Nanobody design against quinol monooxygenase YgiN

The target is the quinol monooxygenase YgiN from Negativicutes, or possibly one domain of it.

Target sequence: MIVLTAVIQAKPGKEQELKNLLMSLFPKVSQEVGVIEYKLHSAQSVPGKFFFYEKYRDRQTLDQHSNTPYLQDVFSKMDGLISEKPQVELYEELVSIAELR

The site combines a helical face, including target R59, L62, D63, N67, F75, S76 and D79, with a loop at E84 to P86 and a strand carrying Q87, V88 and L90.

Starting nanobody: DVQLVESGGGLVNPGGSLRLSCAASGRISGAGMTGWFRQAPGKEREFVVAIWNKWVLGDAVSLEGRFTISRDNAKNTVYLQINSLRPEDTAVYYCASPTFYVSNAGNLTRVFEYWGQGTLVTVSS

Computed backbone of the complex, before any changes:
Amino acid sequence: MIVLTAVIQAKPGKEQELKNLLMSLFPKVSQEVGVIEYKLHSAQSVPGKFFFYEKYRDRQTLDQHSNTPYLQDVFSKMDGLISEKPQVELYEELVSIAELR
Amino acid sequence: DVQLVESGGGLVNPGGSLRLSCAASGRISGAGMTGWFRQAPGKEREFVVAIWNKWVLGDAVSLEGRFTISRDNAKNTVYLQINSLRPEDTAVYYCASPTFYVSNAGNLTRVFEYWGQGTLVTVSS
Repeated sequence: MIVLTAVIQAKPGKEQELKNLLMSLFPKVSQEVGVIEYKLHSAQSVPGKFFFYEKYRDRQTLDQHSNTPYLQDVFSKMDGLISEKPQVELYEELVSIAELR
Repeated sequence: DVQLVESGGGLVNPGGSLRLSCAASGRISGAGMTGWFRQAPGKEREFVVAIWNKWVLGDAVSLEGRFTISRDNAKNTVYLQINSLRPEDTAVYYCASPTFYVSNAGNLTRVFEYWGQGTLVTVSS
């Protein structure tokens, strides 16, 4: 299991356009086998700040997702909409309450 | 799936400059990230700088302004311009690419899956 988090900040005035671009991934990613979680969040106190929580079965699945043409397209379009580089981190899941239920 | 080939190394006098190239062949990473590392004799491989799209991801070495990374998407090539070369810059320089973007690449050598063979830069003393 590989957990990936991403924080993405829109330029002022580009918040809705960035949101729409990021949301466009979901119909396509929902069809990827091995993407276990893919959740997009809007920060409540910071306009245009978005948070992804992503969970992949393994490294191969993360690599396959990263090489999809629709993700590459989003990355190219996102460059003009963001005010800073995305903050992306990898985590190992230590425990979840789902495992306890 | 990705092959990386470095070129442009050589022997140079102190204060000189070199432009290293990293040509990628095969499937390009969806993240679009390419990094440069170097390894001096008897030392561990160290991160130099990386690029994702137009964003530069650097550390203290790149912040001295002597190292400049750039990308030519038409040629599928990333360049490292090394200026004001010093004898301590003597090393084998490697380009590397992960299959995905990571914002803190300097501490994540293990994230870089694909590596070139390296190109030797020798700065005469």

Numbering runs sequentially along each chain, and all substitutions are in the nanobody. Initially, its CDR2 loop lies against target F75, D79 and the E84 to P86 loop, while CDR3 reaches from target R59 to the strand. The structures and binding effects described here are computed, and none has been measured experimentally.

The first mutant, N53R with G106A and L108V, is predicted to improve binding. Binder N53 hydrogen-bonds to the backbone of target F75, whereas the longer, positive arginine rests against F75, hydrogen-bonds to target S76 and forms a salt bridge with target D79. Binder positions 106 and 108 make no lasting contact, so arginine is the likeliest contributor, though it is not tested alone. All three substitutions are carried forward.

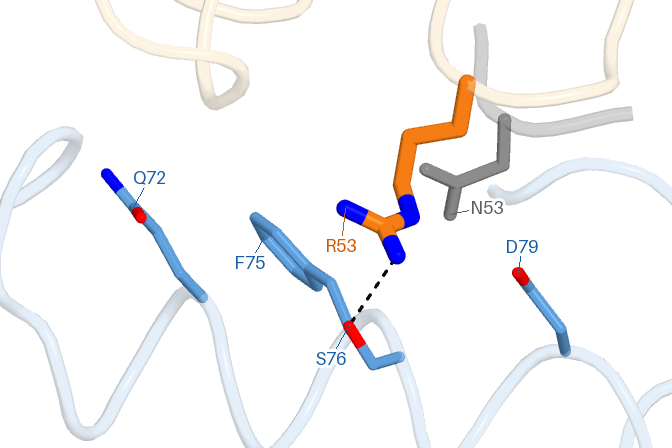
N53R is shown with target Q72, F75, S76 and D79, with the old side chain gray, the new one orange and target residues blue. Each close-up shows one of several predicted models, with close polar atoms joined by dashes; the text goes by what most predictions agree on, which may be fewer bonds.

With R53P and Y101S, predicted affinity falls sharply. In the best design so far, binder Y101 lies against target P86 and V88 and hydrogen-bonds to the P86 backbone. The mutant cannot be placed reliably, but serine probably lacks the reach for those contacts, and proline cannot supply arginine's salt bridge.

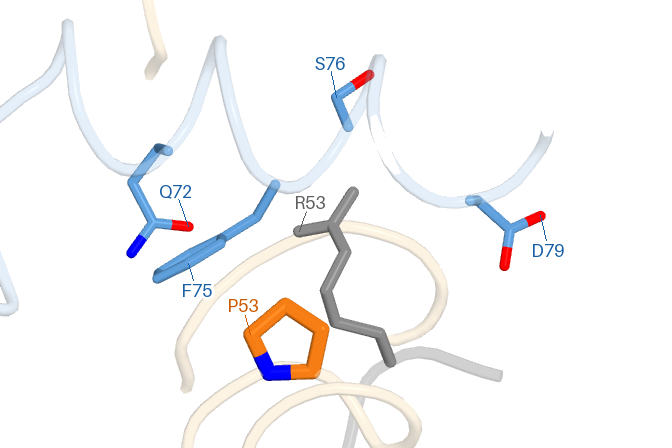
R53P is shown with target Q72, F75, S76 and D79.

Combining G30L with R53N is predicted to weaken binding. The restored asparagine regains its bond to the target F75 backbone but gives up arginine's links to target S76 and D79. Neither residue at binder position 30 makes steady contact, which supports the inference that arginine matters.

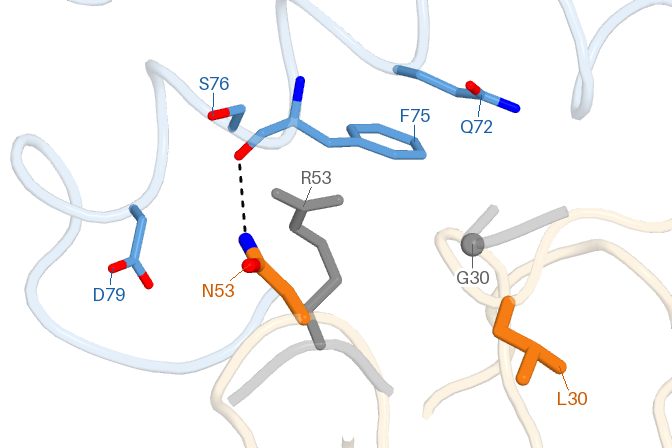
R53N and G30L are shown with target Q72, F75, S76 and D79.

The W52L and Y101N mutant is computed to be strongly unfavorable. It removes the binder tryptophan that covers target F75 and P86 along with the tyrosine that also meets P86. No dependable pose emerges; the smaller side chains plausibly leave this nonpolar patch poorly covered.

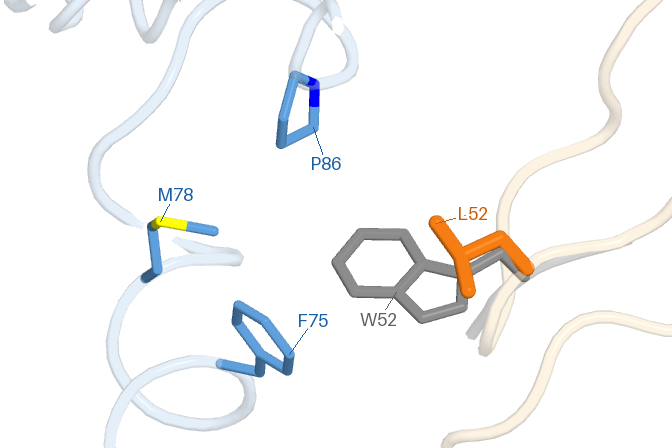
W52L, laid onto the earlier design's pose, is shown with target F75, M78 and P86.

Together, F100D and Y101V are predicted to impair binding severely. Binder F100 normally nestles among target R59, L62 and L90. The new contacts are uncertain, but a charged aspartate should suit those leucines poorly, and valine lacks tyrosine's ring and hydroxyl.

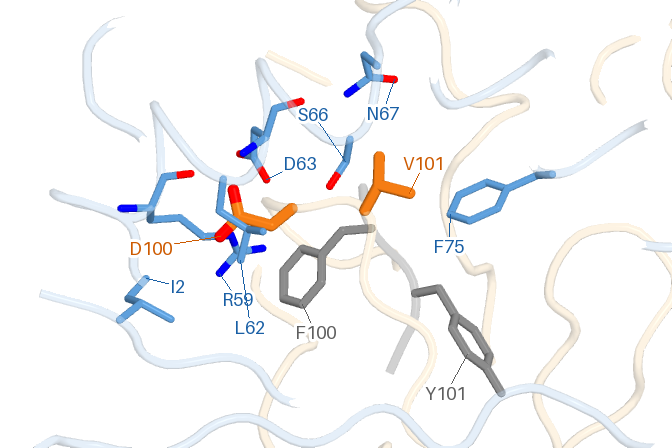
F100D and Y101V, laid onto the earlier design's pose, are shown with target R59, L62, D63 and F75.

Predicted affinity falls with K54N and F100L. Binder position 54 keeps a hydrogen bond to target D79. The new leucine touches target L4, L62 and L90 but leaves R59, which also loses contacts with binder P98, V111 and E113. The flat phenyl ring may help position that arginine, though the two substitutions' effects are not separated.

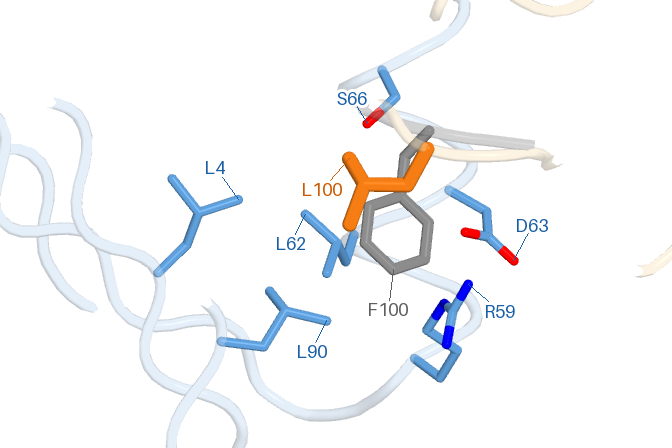
F100L is shown with target L4, R59, L62 and L90.

W55H with V111M is predicted to diminish binding greatly. Binder W55 spreads across target I82, E84 and K85, while the smaller histidine reaches only K85. Methionine preserves valine's contacts with target R59 and L90, so the lost tryptophan surface is the more likely cause.

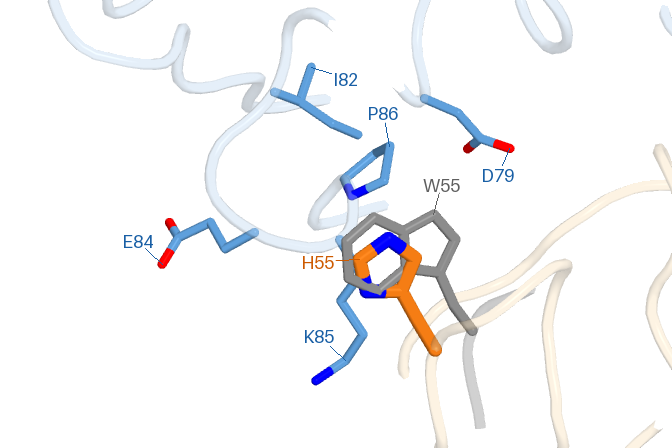
W55H is shown with target I82, E84 and K85.

For G30A, R53N and S103R together, predicted affinity falls steeply. Binder S103 sits against target Q87 and hydrogen-bonds to the target V88 backbone through both its own backbone and its hydroxyl. The mutant's placement is unresolved, but a bulky arginine may disrupt this close pairing, adding to the loss of binder R53.

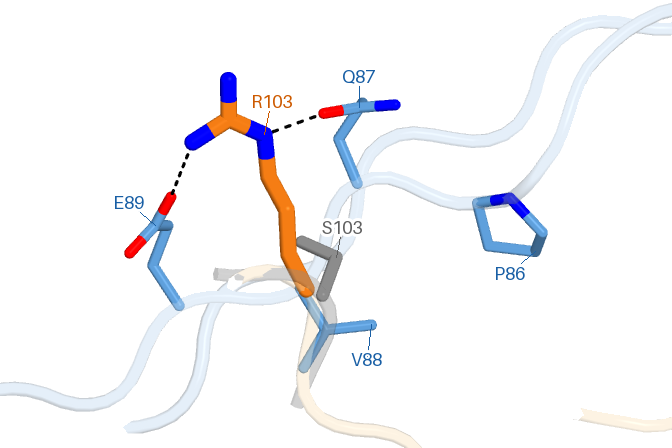
S103R is shown with target P86, Q87, V88 and E89.

Pairing K54T with S103R is computed to be highly unfavorable. Binder K54 had bonded to the target D79 backbone, and the mutant has no trustworthy pose for comparison. Since binder R53 remains this time, suspicion falls on the shared S103R, although it is never tried alone.

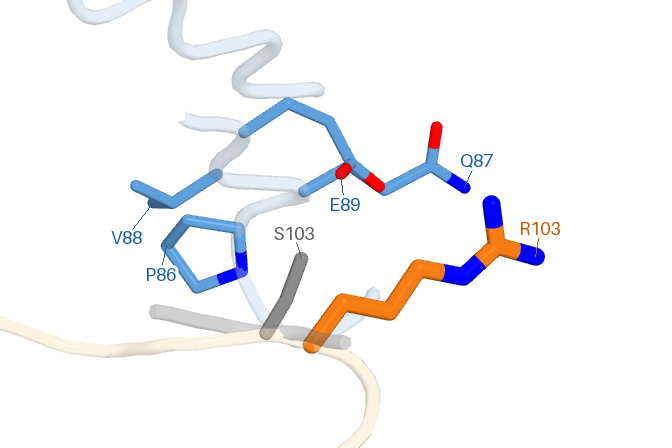
S103R appears beside target P86, Q87, V88 and E89.

The mutant carrying S29Y, W52Y and F100G is predicted to weaken binding drastically. It replaces a serine bonded to target Q72, shrinks the ring over target F75 and P86, and removes the side chain between target L62 and L90. Lost hydrophobic packing is a reasonable explanation, but there is no reliable complex to check it against.

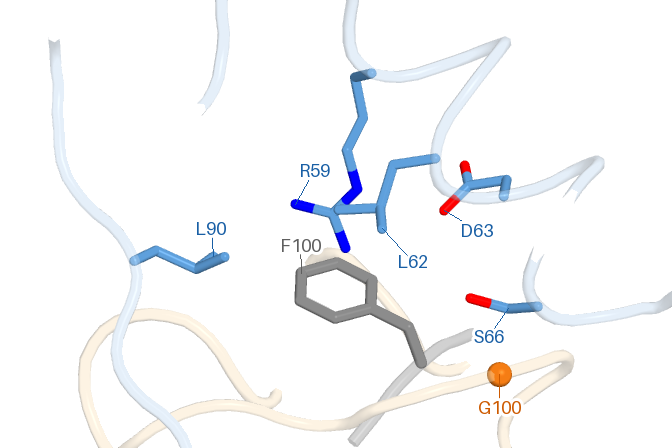
F100G is shown with target R59, L62 and L90.

R53S with P98Y is predicted to impair binding. Serine hydrogen-bonds to target D79 but supplies neither the salt bridge nor the packing against target F75. The new tyrosine contacts target R59, while binder F100 loses touch with target L90. Gains elsewhere, including binder W52 against target M78, apparently do not compensate.

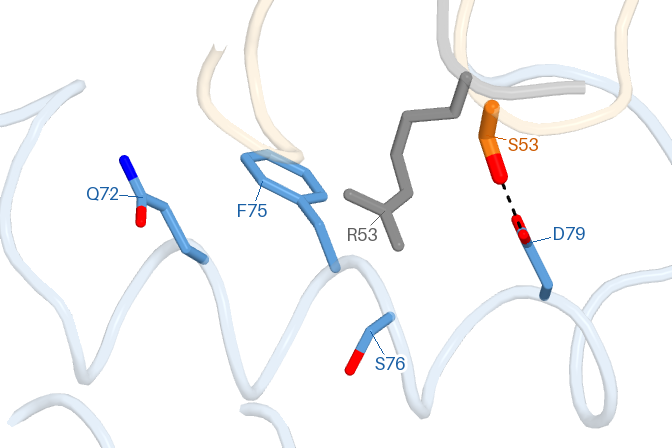
R53S is shown with target Q72, F75, S76 and D79.

Predicted affinity rises with G30S and V111L. Binder position 30 still has no lasting contact, and leucine, like valine, touches target L90 and bonds through its backbone to target R59. The contacts do not explain the gain. Both substitutions join the best design so far.

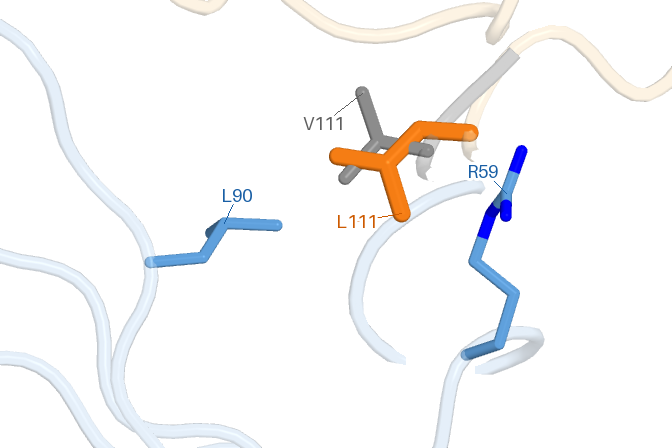
V111L is shown with target R59 and L90.

The combination of P98I, T99P and R110D is predicted to boost binding. At binder position 99, proline trades a hydrogen bond to target D63 for packing and keeps the backbone bond to target N67. Binder I98 only grazes target R59, and binder position 110 makes no steady contact. Binder V102 gains contact with target V88 as binder L111 leaves target L90. Proline may favor a suitable CDR3 shape, but no single substitution can be credited. All three are kept.

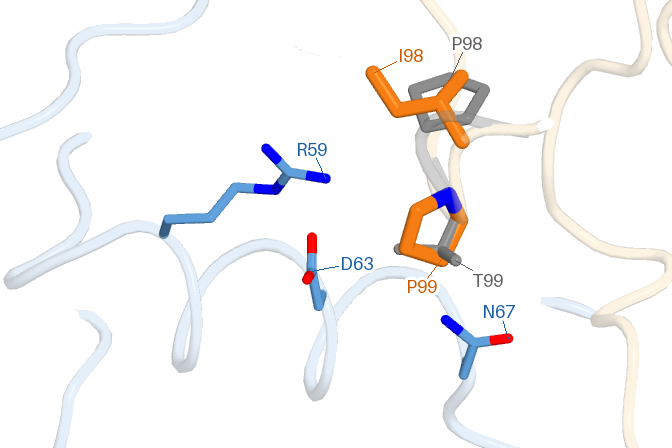
T99P and P98I are shown with target R59, D63 and N67.

V102S with L111Y leaves predicted affinity essentially unchanged. Serine exchanges valine's packing against target V88 and L90 for a hydrogen bond to the V88 backbone. Tyrosine adds packing against target R59 and L90, while binder E113 loses its salt bridge to R59. Gains and losses may cancel, and neither substitution is kept.

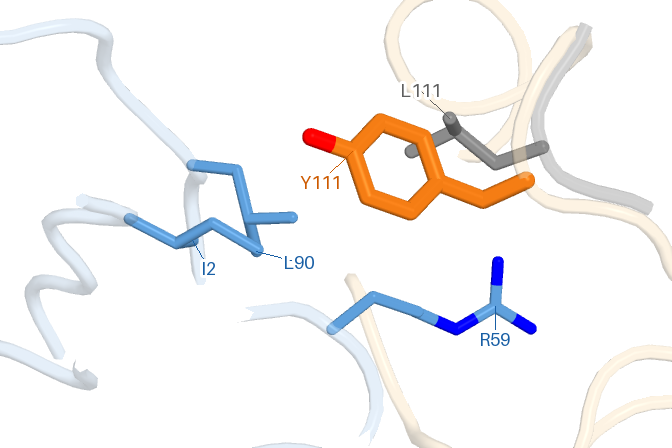
L111Y is shown with target I2, R59 and L90.

A31V with F100L is computed to be unfavorable. Binder position 31 shifts from target N67 and Q72 to S66, Q72 and F75. Of phenylalanine's partners, however, leucine retains only target L62. Both mutants containing F100L lose packing against target R59, suggesting that leucine cannot span this spot.

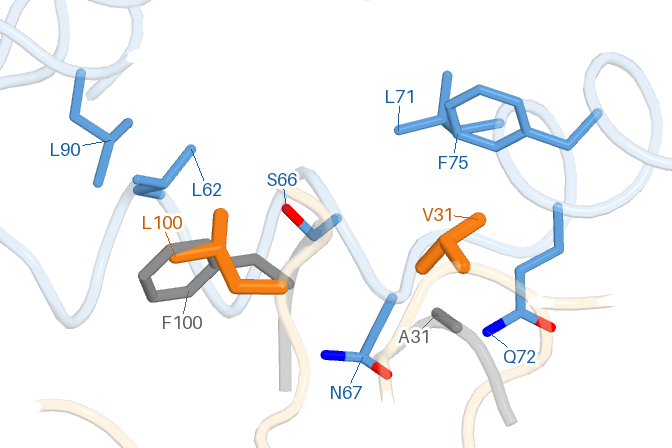
F100L and A31V are shown with target L62, S66, Q72, F75 and L90.

R53Y and Y101R together are predicted to diminish binding severely. They replace the arginine beside target F75 and S76 and the tyrosine on target P86 and V88. The resulting pose is uncertain, but a flexible, charged arginine is probably a poor replacement for a ring on that nonpolar surface.

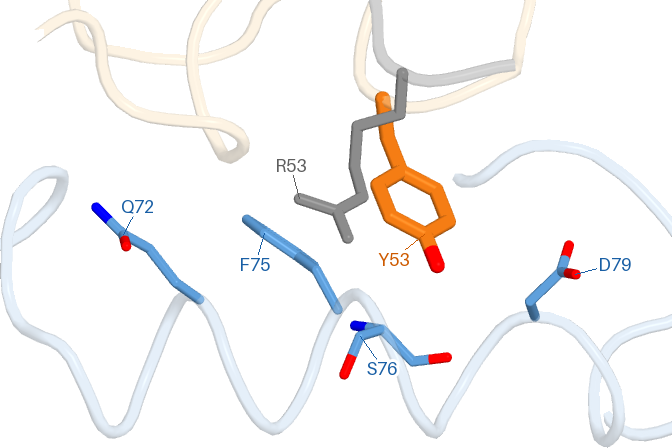
R53Y is shown with target Q72, F75, S76 and D79.

N107G with E113K is predicted to strengthen binding. Binder E113 forms a salt bridge with target R59 but also lies near the negative target D63. Lysine pairs with D63 instead, plausibly turning repulsion into attraction, although some hydrogen bonds elsewhere rearrange. Binder position 107 has no steady contact before or after, but an indirect effect is possible. Both substitutions are carried forward.

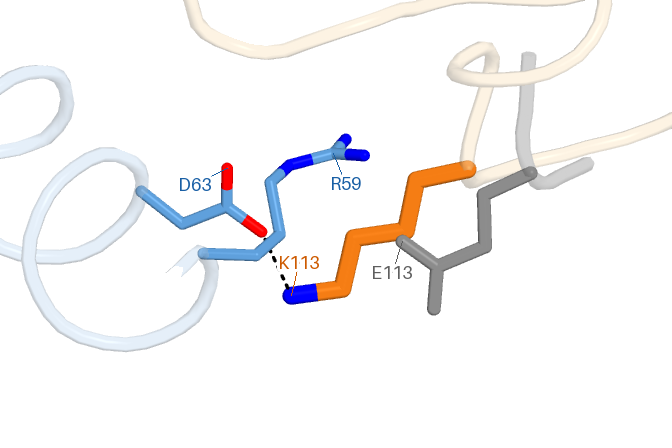
E113K is shown with target R59 and D63.

With I98R and Y101N, predicted affinity falls by a wide margin. Binder position 98 only brushes target R59 in either form. Asparagine still touches target V88 but loses tyrosine's packing and hydrogen bond at target P86, and binder S103 also loses its bond to P86. Those losses probably outweigh new contacts from binder S29 and N104.

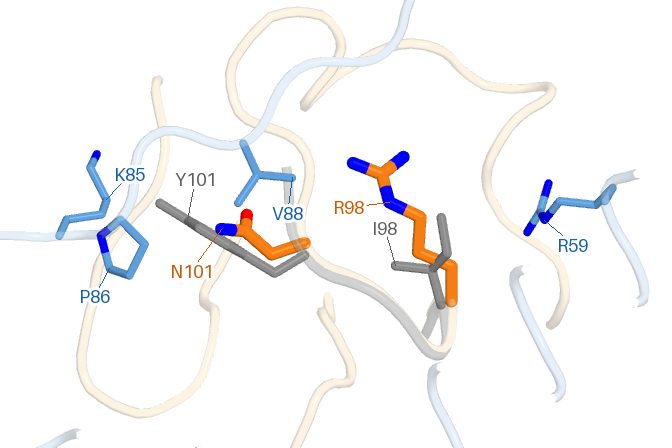
Y101N and I98R are shown with target R59, K85, P86 and V88.

The best design overall carries G30S, N53R, P98I, T99P, G106A, N107G, L108V, R110D, V111L and E113K, and is predicted to bind far better than the starting nanobody.

Final nanobody: DVQLVESGGGLVNPGGSLRLSCAASGRISSAGMTGWFRQAPGKEREFVVAIWRKWVLGDAVSLEGRFTISRDNAKNTVYLQINSLRPEDTAVYYCASIPFYVSNAAGVTDLFKYWGQGTLVTVSS

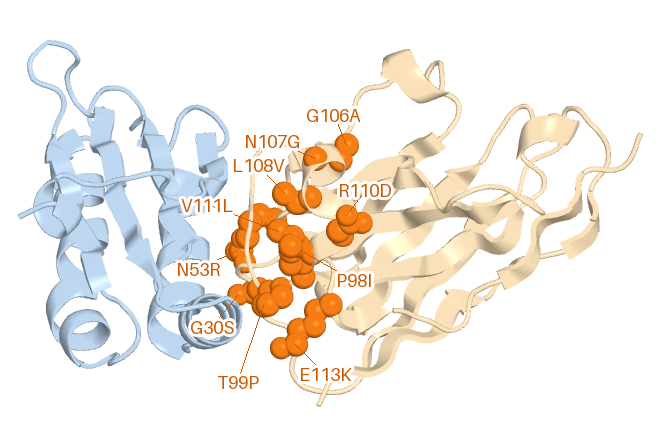
The final complex is shown with the target pale blue, the binder pale orange and side chains that differ from the start as orange spheres.

For this target, the predictions favor a binder with an aromatic core: W52 on target F75 and P86, W55 along target E84 and K85, F100 among target R59, L62 and L90, and Y101 on target P86 and V88. They also favor a small hydrogen-bonding residue, binder S103, against the target strand, and positive side chains at binder positions 53 and 113 facing target D79 and D63. Because substitutions always come in combination, these preferences are inferences. On that basis, avoid shrinking the aromatic residues, putting charges in their place, crowding the strand pairing at binder position 103, or giving up the arginine that reaches target D79.